The starting design is a 75-residue minibinder that lies against the β-strands of its target, a bacterial AP2 domain-containing protein. It holds on with one face of its first helix and with a short strand that pairs with a strand of the target. All structures and outcomes described here come from computational prediction, and none has been measured at the bench.

Target sequence: MAVYELNNGQLLRVARSIDGKLQQSYFSLIGLNKTKQRGVYREAKALDQKWQEAQEKAKSKRVRQAGTDKRHSTGVRGINLVRRPSPAFRVQVQTAGKSHVREFSVKRLGAKKAWNQATKYLAECRGYKTVPRAWNAKVPRVPRR

Starting binder sequence: QSPNELVDEITFKIMRLAPSVRKMNIINPMEDLIKGFRRGFGPRVAGEIRRRVRGMSERDSLEYMLRYAEEKERQ

A model of the two together, with the target as the first chain:
């Protein structure tokens, strides 16, 4: 998918952006017979797969760390604060093609207990064996209104 | 010609002119293209390019390197 043929099949470029930085590697096919060219293709595809895995790992690490995704009101991707009919932490995550949605009432449980249950549920939905420490480092502020 | 197209073309010319250069990793194009010139043509070529592109924009540096490789083709 990210292996590109260049110059009428004389070069291969493997390229992926990992952690916001572009990684590129060029492989020469120049002067090689077909057997050796197939070997170079296999090497390029293996590198692409390795970089795809690194890219997915970097994305997963960012999602696990609370302070790296300021687009979410709670600082943890997959958990939002909802206020109606009363304050709750809403977990929404898609796993294995199914949507998993659950709310943990701040009014009923208190902010700390609701947050701890929400992060535990999110970790379970994502298949993590333990709740990432960063998610529980600070309970999000819940306005009294 | 975009900067990425320039990197592609410079890399191709290095590998065509110096067949022993079978792989080039381009993470920081300025440093890594110069390393390619060093591996393909020796440290004097790399040093000359490094001195000449000092202070240039990335775009101007890539254009200089392409012209350098084109001149090597003529020789």
């Amino acid at each position: 998918m990210a292996v590109y043929e260049l110059n009428n099949g004389q070069l291969l470029r493997v390229a992926r952006s990992i952690d916001g930085k572009l990684q590129q590697s060029y492989f020469s096919l120049i002067g090689l017979n077909k057997t050796k060219q197939r070997g170079v293709y296999r090497e390029a595809k293996a590198l692409d797969q390795k970089w795809q895995e690194a890219q997915e790992k970097a994305k997963s690490k960012r999602v696990r760390q609370a302070g790296t995704d300021k687009r979410h009101s709670t600082g943890v991707r997959g958990i939002n604060l909802v206020r109606r009919p009363s304050p709750a932490f809403r977990v929404q995550v898609q796993t294995a093609g199914k949507s998993h949605v659950r709310e943990f009432s701040v009014k009923r449980l208190g902010a700390k207990k609701a947050w701890n249950q929400a992060t535990k549920y999110l970790a379970e939905c994502r298949g993590y064996k333990t709740v990432p420490r960063a998610w529980n480092a600070k309970v999000p502020r819940v306005p009294r209104r | 010609q975009s900067p990425n197209e320039l990197v592609d073309e410079i890399t191709f010319k290095i590998m065509r002119l110096a067949p022993s250069v079978r792989k080039m990793n381009i993470i920081n194009p300025m440093e890594d293209l110069i390393k390619g010139f060093r591996r393909g043509f020796g440290p004097r070529v790399a040093g000359e390019i490094r001195r000449r592109v000092r202070g240039m924009s990335e775009r101007d540096s890539l254009e200089y390197m392409l012209r350098y490789a084109e001149e090597k083709e003529r020789q």

On the binder's helix, Val7, Asp8, Thr11 and Met15 gather around the target's Tyr26, while Phe12 reaches a neighbouring patch that includes the target's Leu11 and Ile30. Further along, the binder's Arg22, Met24 and Ile26 make backbone hydrogen bonds to the target's Ser28, Tyr26 and Gln24, respectively. Each mutant is built on the best design so far, called the current lead, and compared with it.

The first mutant, Met15→Gln, ranks far lower than the starting design. Methionine at this helix position rests against the target's Leu11, Tyr26 and Ser28. Glutamine keeps the Ser28 contact and forms a hydrogen bond to the Tyr26 backbone, but no longer reaches Leu11. A polar amide is probably a poor substitute for a thioether in this largely nonpolar spot, even with a hydrogen-bond partner.

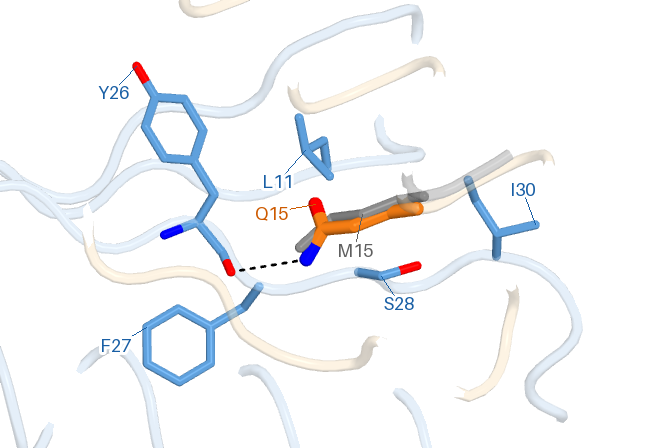
Met15→Gln beside the target's Leu11, Tyr26 and Ser28, with the old side chain in gray, the new one in orange and target residues in blue. Throughout, dashed lines are the polar contacts of just the one model drawn; a bond that most other predictions lack is treated as absent in the text.

Phe12→Leu together with Lys23→Gln is predicted to be tolerated, leaving the ranking about the same. The smaller leucine still meets the target's Asn7 and Leu11 but gives up Gln10 and Ile30. On the binder's strand, glutamine stays against the target's Phe27 and adds a hydrogen bond to Ser25. Either both edits are mild or one offsets the other. Neither is kept.

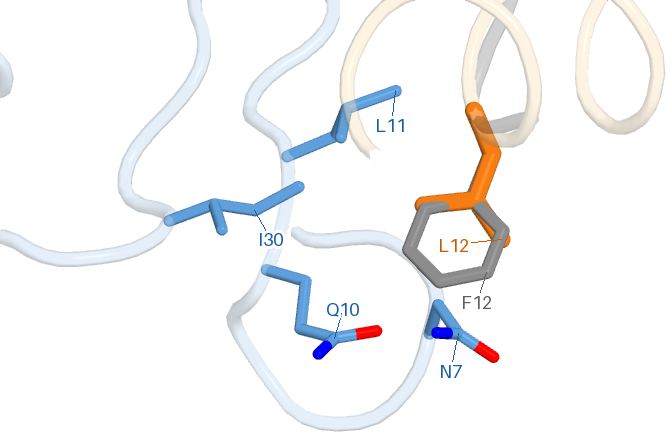
Phe12→Leu with the target's Asn7, Gln10, Leu11 and Ile30.

With Met15→Leu, the modelled interaction gets weaker. Leucine retains the target's Leu11 but loses Tyr26 and Ser28, and other helix contacts go too, including the one between the binder's Val7 and the target's Tyr26. Being hydrophobic is evidently not enough here: the shorter, branched side chain may be unable to follow methionine's path across the surface.

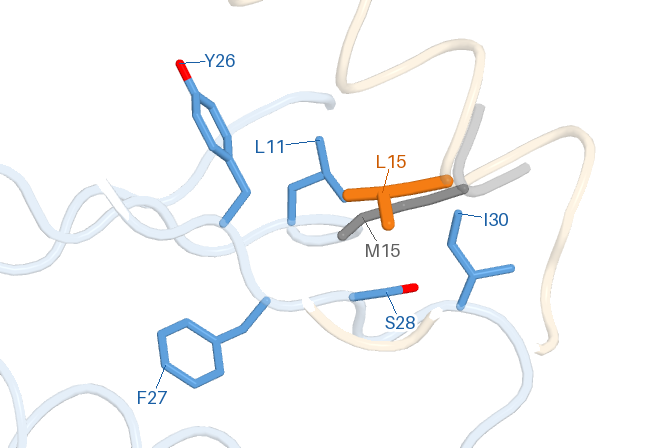
Met15→Leu near the target's Leu11, Tyr26 and Ser28.

Thr11→Ser is predicted to weaken binding greatly. Both residues touch the target's Tyr26 from the binder's helix, and they differ only by a methyl group, yet the binder shifts its position on the target. That methyl may help seat the helix against the aromatic ring.

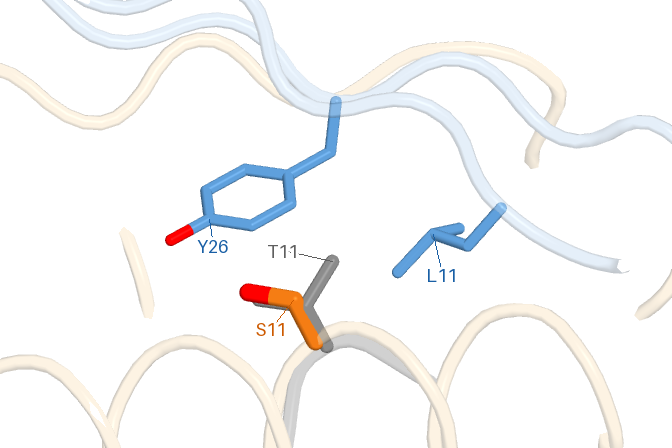
Thr11→Ser with the target's Leu11 and Tyr26.

The mutant carrying Val21→Ile and Arg22→Leu, both in the loop before the binder's strand, ranks lower. Position 21 only grazes the target's Ser28 with either side chain. Arg22, however, makes additional hydrogen bonds to Ser28 and the Ile30 backbone and lies against Leu32, whereas leucine keeps just the backbone pairing with Ser28. Losing arginine's reach and hydrogen-bond donors is the likelier cause, though the two edits are not separated.

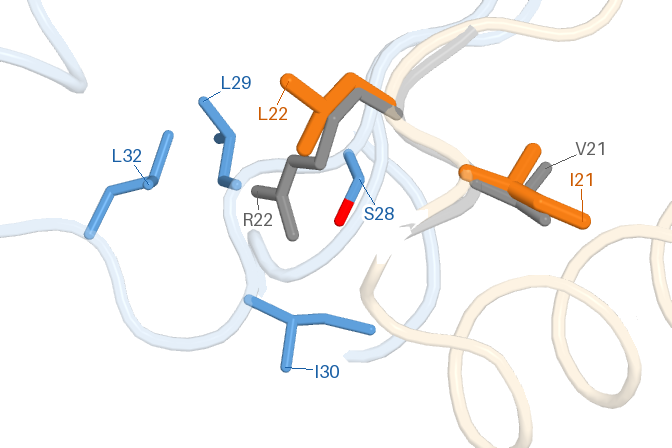
Arg22→Leu and Val21→Ile beside the target's Ser28, Ile30 and Leu32.

Asp8→Ala is predicted to be damaging. From the binder's helix, aspartate forms a salt bridge with the target's Arg13, hydrogen-bonds to Tyr26 and touches Leu6. Alanine keeps only a nonpolar contact with Tyr26. The carboxylate appears to matter because it can serve both a positive charge and a hydrogen-bond donor that sit close together.

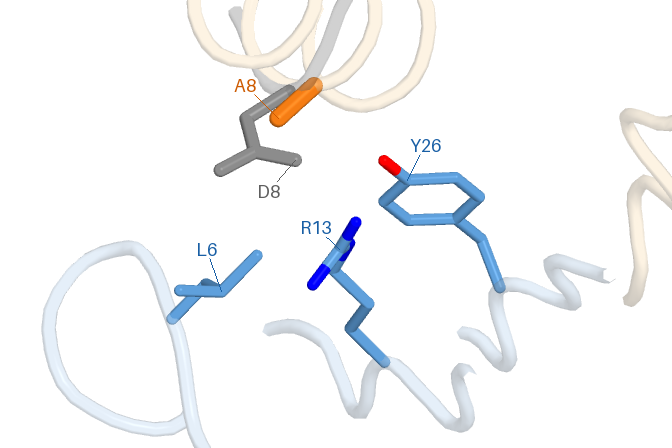
Asp8→Ala with the target's Leu6, Arg13 and Tyr26.

When Arg22→Lys is combined with Ala69→Val, the modelled interaction weakens. Lysine preserves the positive charge but, like leucine, retains only the backbone pairing with the target's Ser28. This suggests that the site uses arginine's flat guanidinium group, with its several donors, more than its charge. Position 69, in the binder's third helix, has no lasting contact with the target, although an indirect effect cannot be excluded.

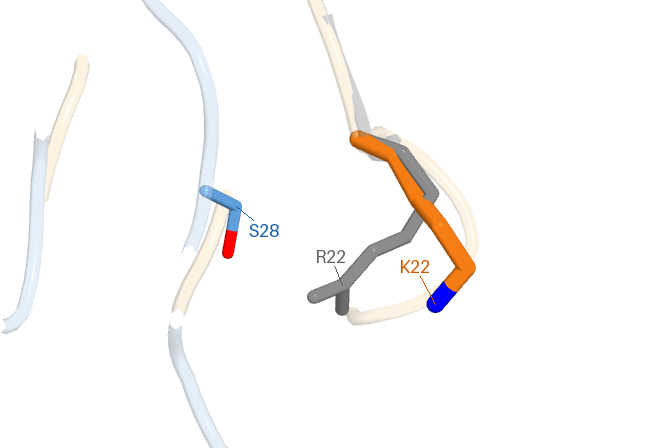
Arg22→Lys at the target's Ser28, with the old binder laid onto the new pose.

Val7→Ile ranks higher, and this mutant becomes the current lead. Both side chains sit against the target's Tyr26, and isoleucine's extra carbon may cover the ring more fully. The contacts alone do not explain the gain, since no new partner appears and the binder's Phe12 even loses touch with the target's Leu11.

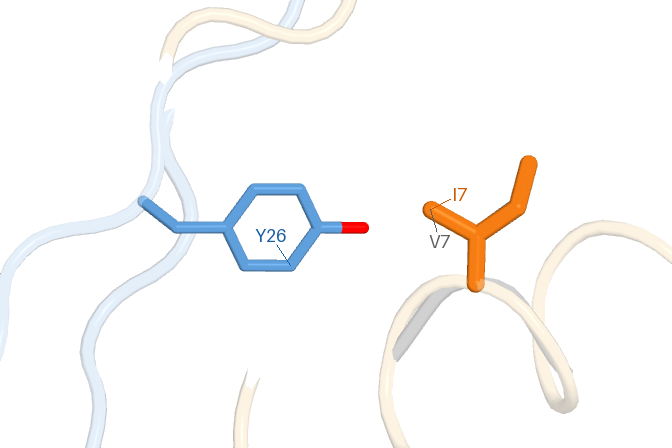
Val7→Ile next to the target's Tyr26.

Adding Asn4→Gln and Ile49→Pro is predicted to strengthen binding, so both edits join Ile7 in the current lead. Asn4, near the start of the helix, has no stable contact with the target. Glutamine, longer by a methylene, hydrogen-bonds to the target's Arg13, Gln24 and Tyr26 and also lies along Arg13. Elsewhere, the binder's Ile26 engages the target's Gln24 more closely, and Phe12 regains the target's Leu11. Gln4 is the visible explanation, but Pro49 might stiffen its loop away from the interface, and the credit cannot be divided.

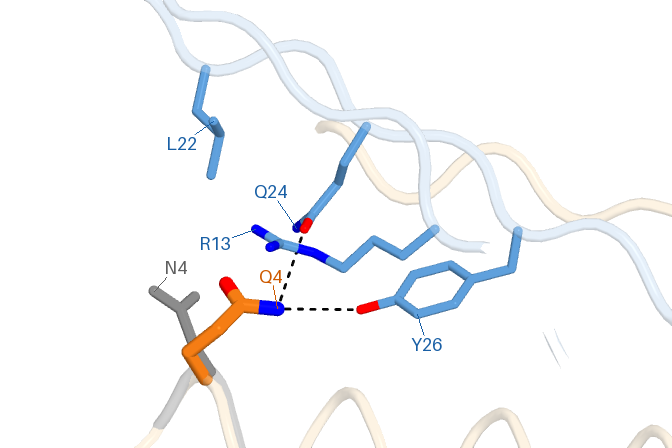
Asn4→Gln among the target's Arg13, Gln24 and Tyr26.

Met15→Phe ranks below this new lead. The ring keeps all of methionine's partners and adds the target's Phe27, but the binder's Phe12 loses the target's Leu11, and Gln4 loses its hydrogen bond to Arg13. A rigid, bulky ring may nudge the helix where methionine would bend. Touching more of the target need not mean fitting it better.

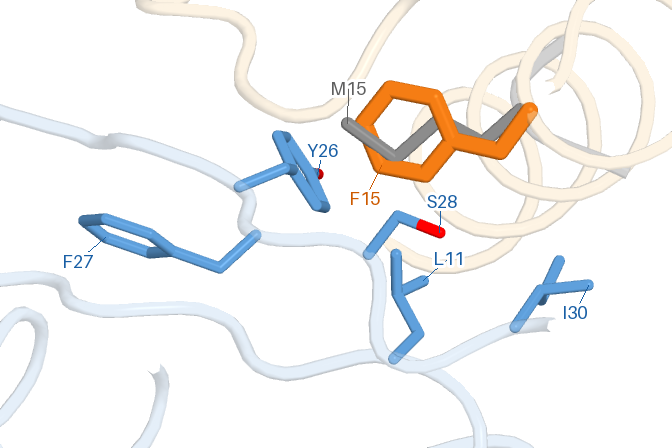
Met15→Phe with the target's Leu11, Tyr26, Phe27 and Ser28.

Thr11→Val paired with Met15→Phe is predicted to be very damaging. Valine still touches the target's Tyr26, and phenylalanine again adds Phe27. Meanwhile, the binder's Gln4 loses its bond to the target's Arg13, Arg16 loses a contact with Ile30, and Ile26 loses a hydrogen bond to Gln24. Valine has threonine's shape without its hydroxyl, so the steeper fall could mean that the hydroxyl matters as well as the methyl. Valine is not tested alone, however.

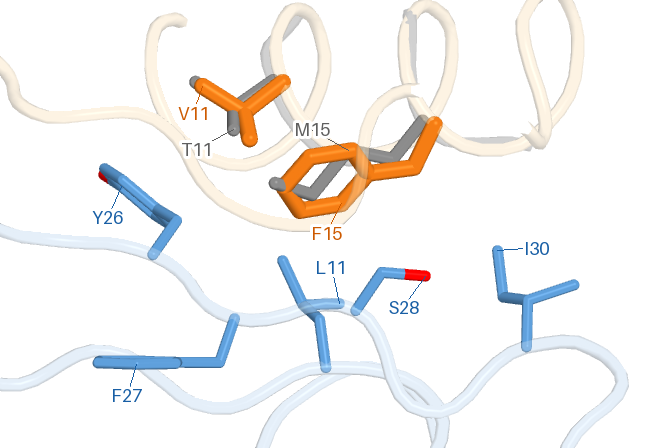
Met15→Phe and Thr11→Val around the target's Leu11, Tyr26 and Phe27.

With Lys23→Arg and Ile27→Thr, the modelled interaction is about as strong as before. Arginine keeps lysine's contact with the target's Phe27 and adds a hydrogen bond to Ser25, while position 27, in the loop after the binder's strand, only skims the target either way. A few contacts lapse, including Gln4's bond to the target's Arg13, without an evident net cost. The current lead stays.

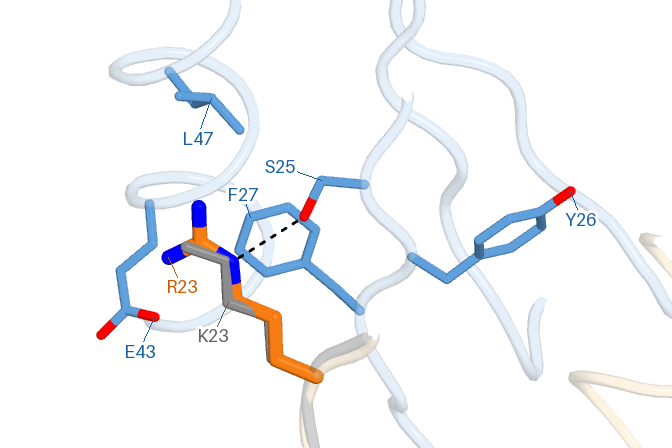
Lys23→Arg with the target's Ser25, Phe27 and Glu43.

Met15→Phe with Met30→Ala ranks much lower. Phenylalanine makes the same contacts as before, while the binder's Gln4, Phe12 and Arg16 lose interactions with the target's Arg13, Leu11 and Ile30, respectively. Position 30, in the second helix, makes no persistent contact with the target. Shortening it might loosen the binder's own fold, but the interface does not show why the drop is so large.

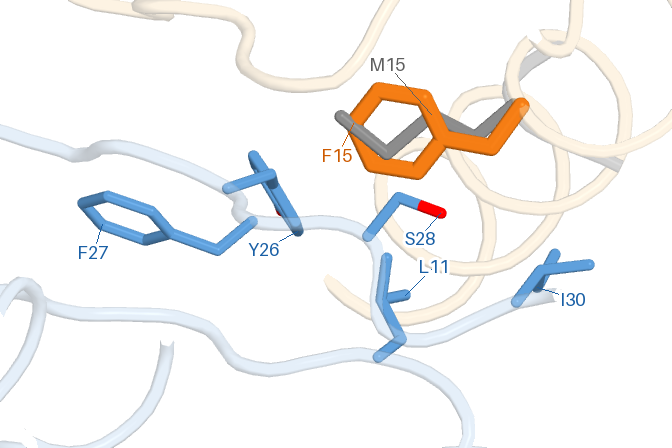
Met15→Phe against the target's Leu11, Tyr26, Phe27 and Ser28.

Lys23→Arg by itself is predicted to be tolerated, with no clear gain, and is not kept. Arginine again lies against the target's Phe27 and hydrogen-bonds to Ser25. An exposed hydrogen bond often gains little because it replaces one to water, which may be the case here.

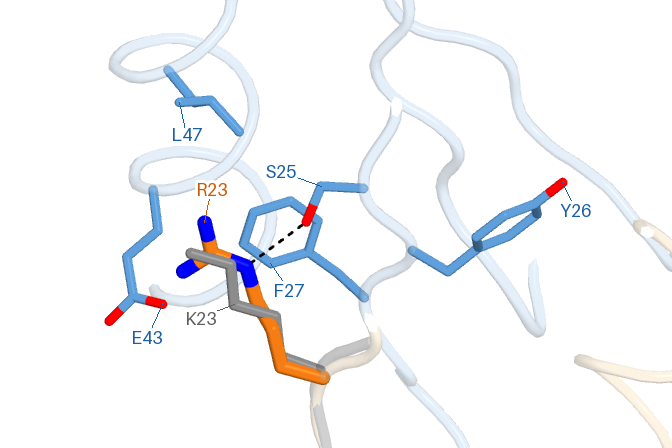
Lys23→Arg near the target's Ser25 and Phe27.

The combination of Met15→Phe and Ile27→Thr ranks about level with the current lead, which remains in place. Phenylalanine again reaches the target's Phe27, the same Gln4 and Phe12 interactions lapse as with Phe15 alone, and threonine only brushes the target's Leu22, Gln23 and Gln24. Nothing in these contacts explains why the earlier penalty disappears, so the cost of Phe15 is less certain than it first looks.

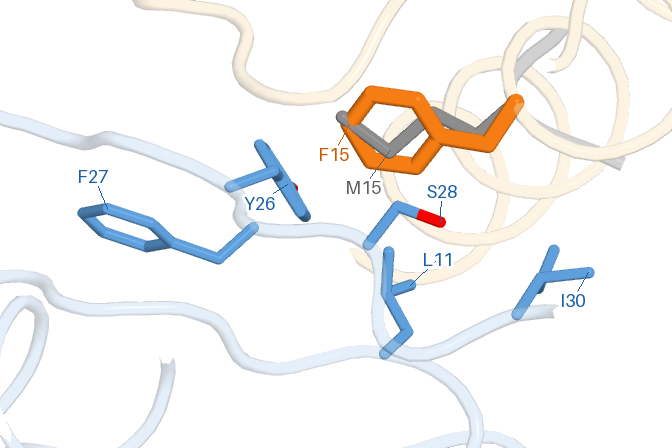
Met15→Phe beside the target's Leu11, Tyr26 and Phe27.

Ile27→Thr alone leaves predicted binding essentially unchanged and is not carried forward. Both side chains make only glancing contact around the target's Leu22 and Gln23, so polarity probably matters little at this edge. The binder's Gln4 again loses its hydrogen bond to the target's Arg13, which suggests that this particular bond is dispensable and cannot alone account for the poorer Phe15 mutants.

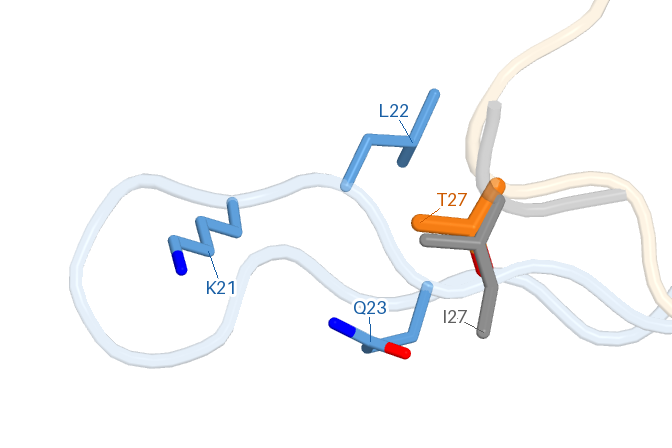
Ile27→Thr by the target's Lys21, Leu22 and Gln23.

With Met15→Phe and Lys23→Arg together, the modelled interaction gets much weaker. Both new side chains touch the target's Phe27, and arginine bonds to Ser25, but the binder's Gln4, Arg16 and Ile26 lose interactions with the target's Arg13, Ile30 and Gln24, respectively. Two larger residues may be hard to accommodate around the same strand. An edit that is neutral alone is not necessarily neutral in company.

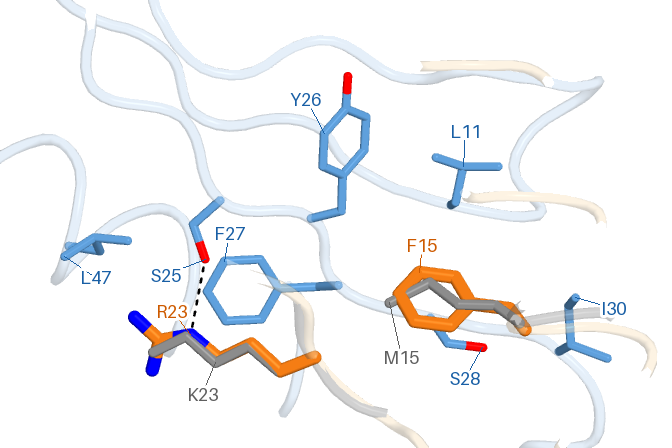
Met15→Phe and Lys23→Arg around the target's Ser25, Tyr26 and Phe27.

Met15→Arg ranks far lower. The prediction yields no reliable placement of this mutant on the target, so its contacts cannot be interpreted. A plausible reason is that it brings a bulky, charged group into the spot where methionine covers the target's Leu11 and Tyr26.

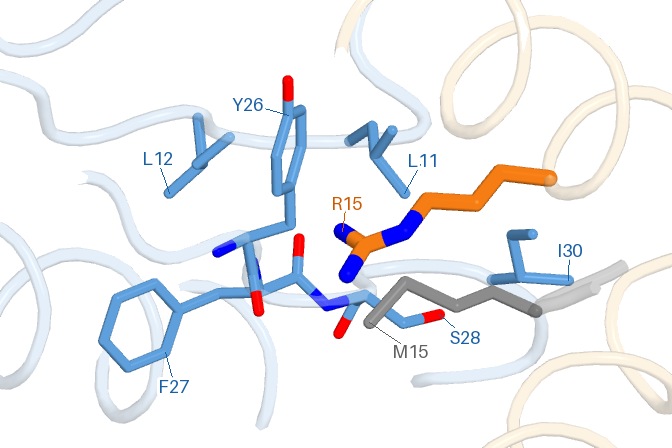
Met15→Arg near the target's Leu11, Tyr26 and Ser28, with the mutant laid onto the earlier design's pose.

The best design overall carries Asn4→Gln, Val7→Ile and Ile49→Pro. It ranks higher than the starting design, and its interface is predicted with confidence.

Final binder sequence: QSPQELIDEITFKIMRLAPSVRKMNIINPMEDLIKGFRRGFGPRVAGEPRRRVRGMSERDSLEYMLRYAEEKERQ

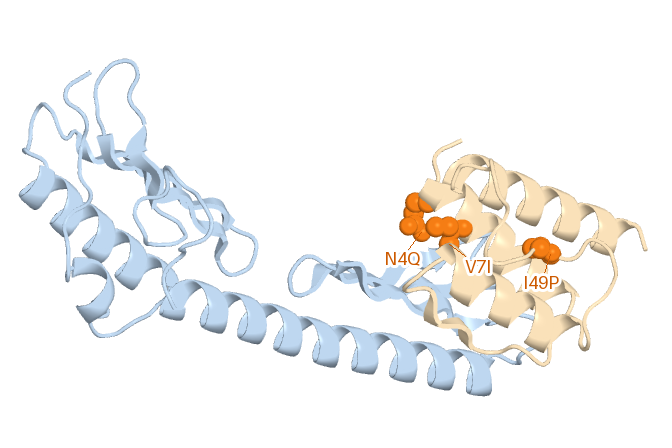
The whole final complex, with the target in pale blue, the binder in pale orange and the side chains that differ from the start as orange spheres.

For this target, the predictions favor a binder that pairs its backbone with the strand from Gln24 to Ser28 and surrounds the target's Tyr26 with closely fitting helix side chains. On the binder, that means isoleucine at 7, threonine at 11 and a flexible, nonpolar methionine at 15. Around these, the predictions favor aspartate at 8 for the target's Arg13 and Tyr26, and arginine at 22 for its Ser28 and Ile30. Glutamine at 4 also looks useful, although it is only seen together with Pro49.

Binder positions 23 and 27 accept the substitutions tried without improving, and position 12 may accept a smaller hydrophobic residue. The changes to avoid are trimming Thr11, removing the carboxylate of Asp8 and, probably, replacing Arg22, even with lysine. At position 15, the polar, charged and branched replacements all rank lower, and an aromatic ring at best breaks even.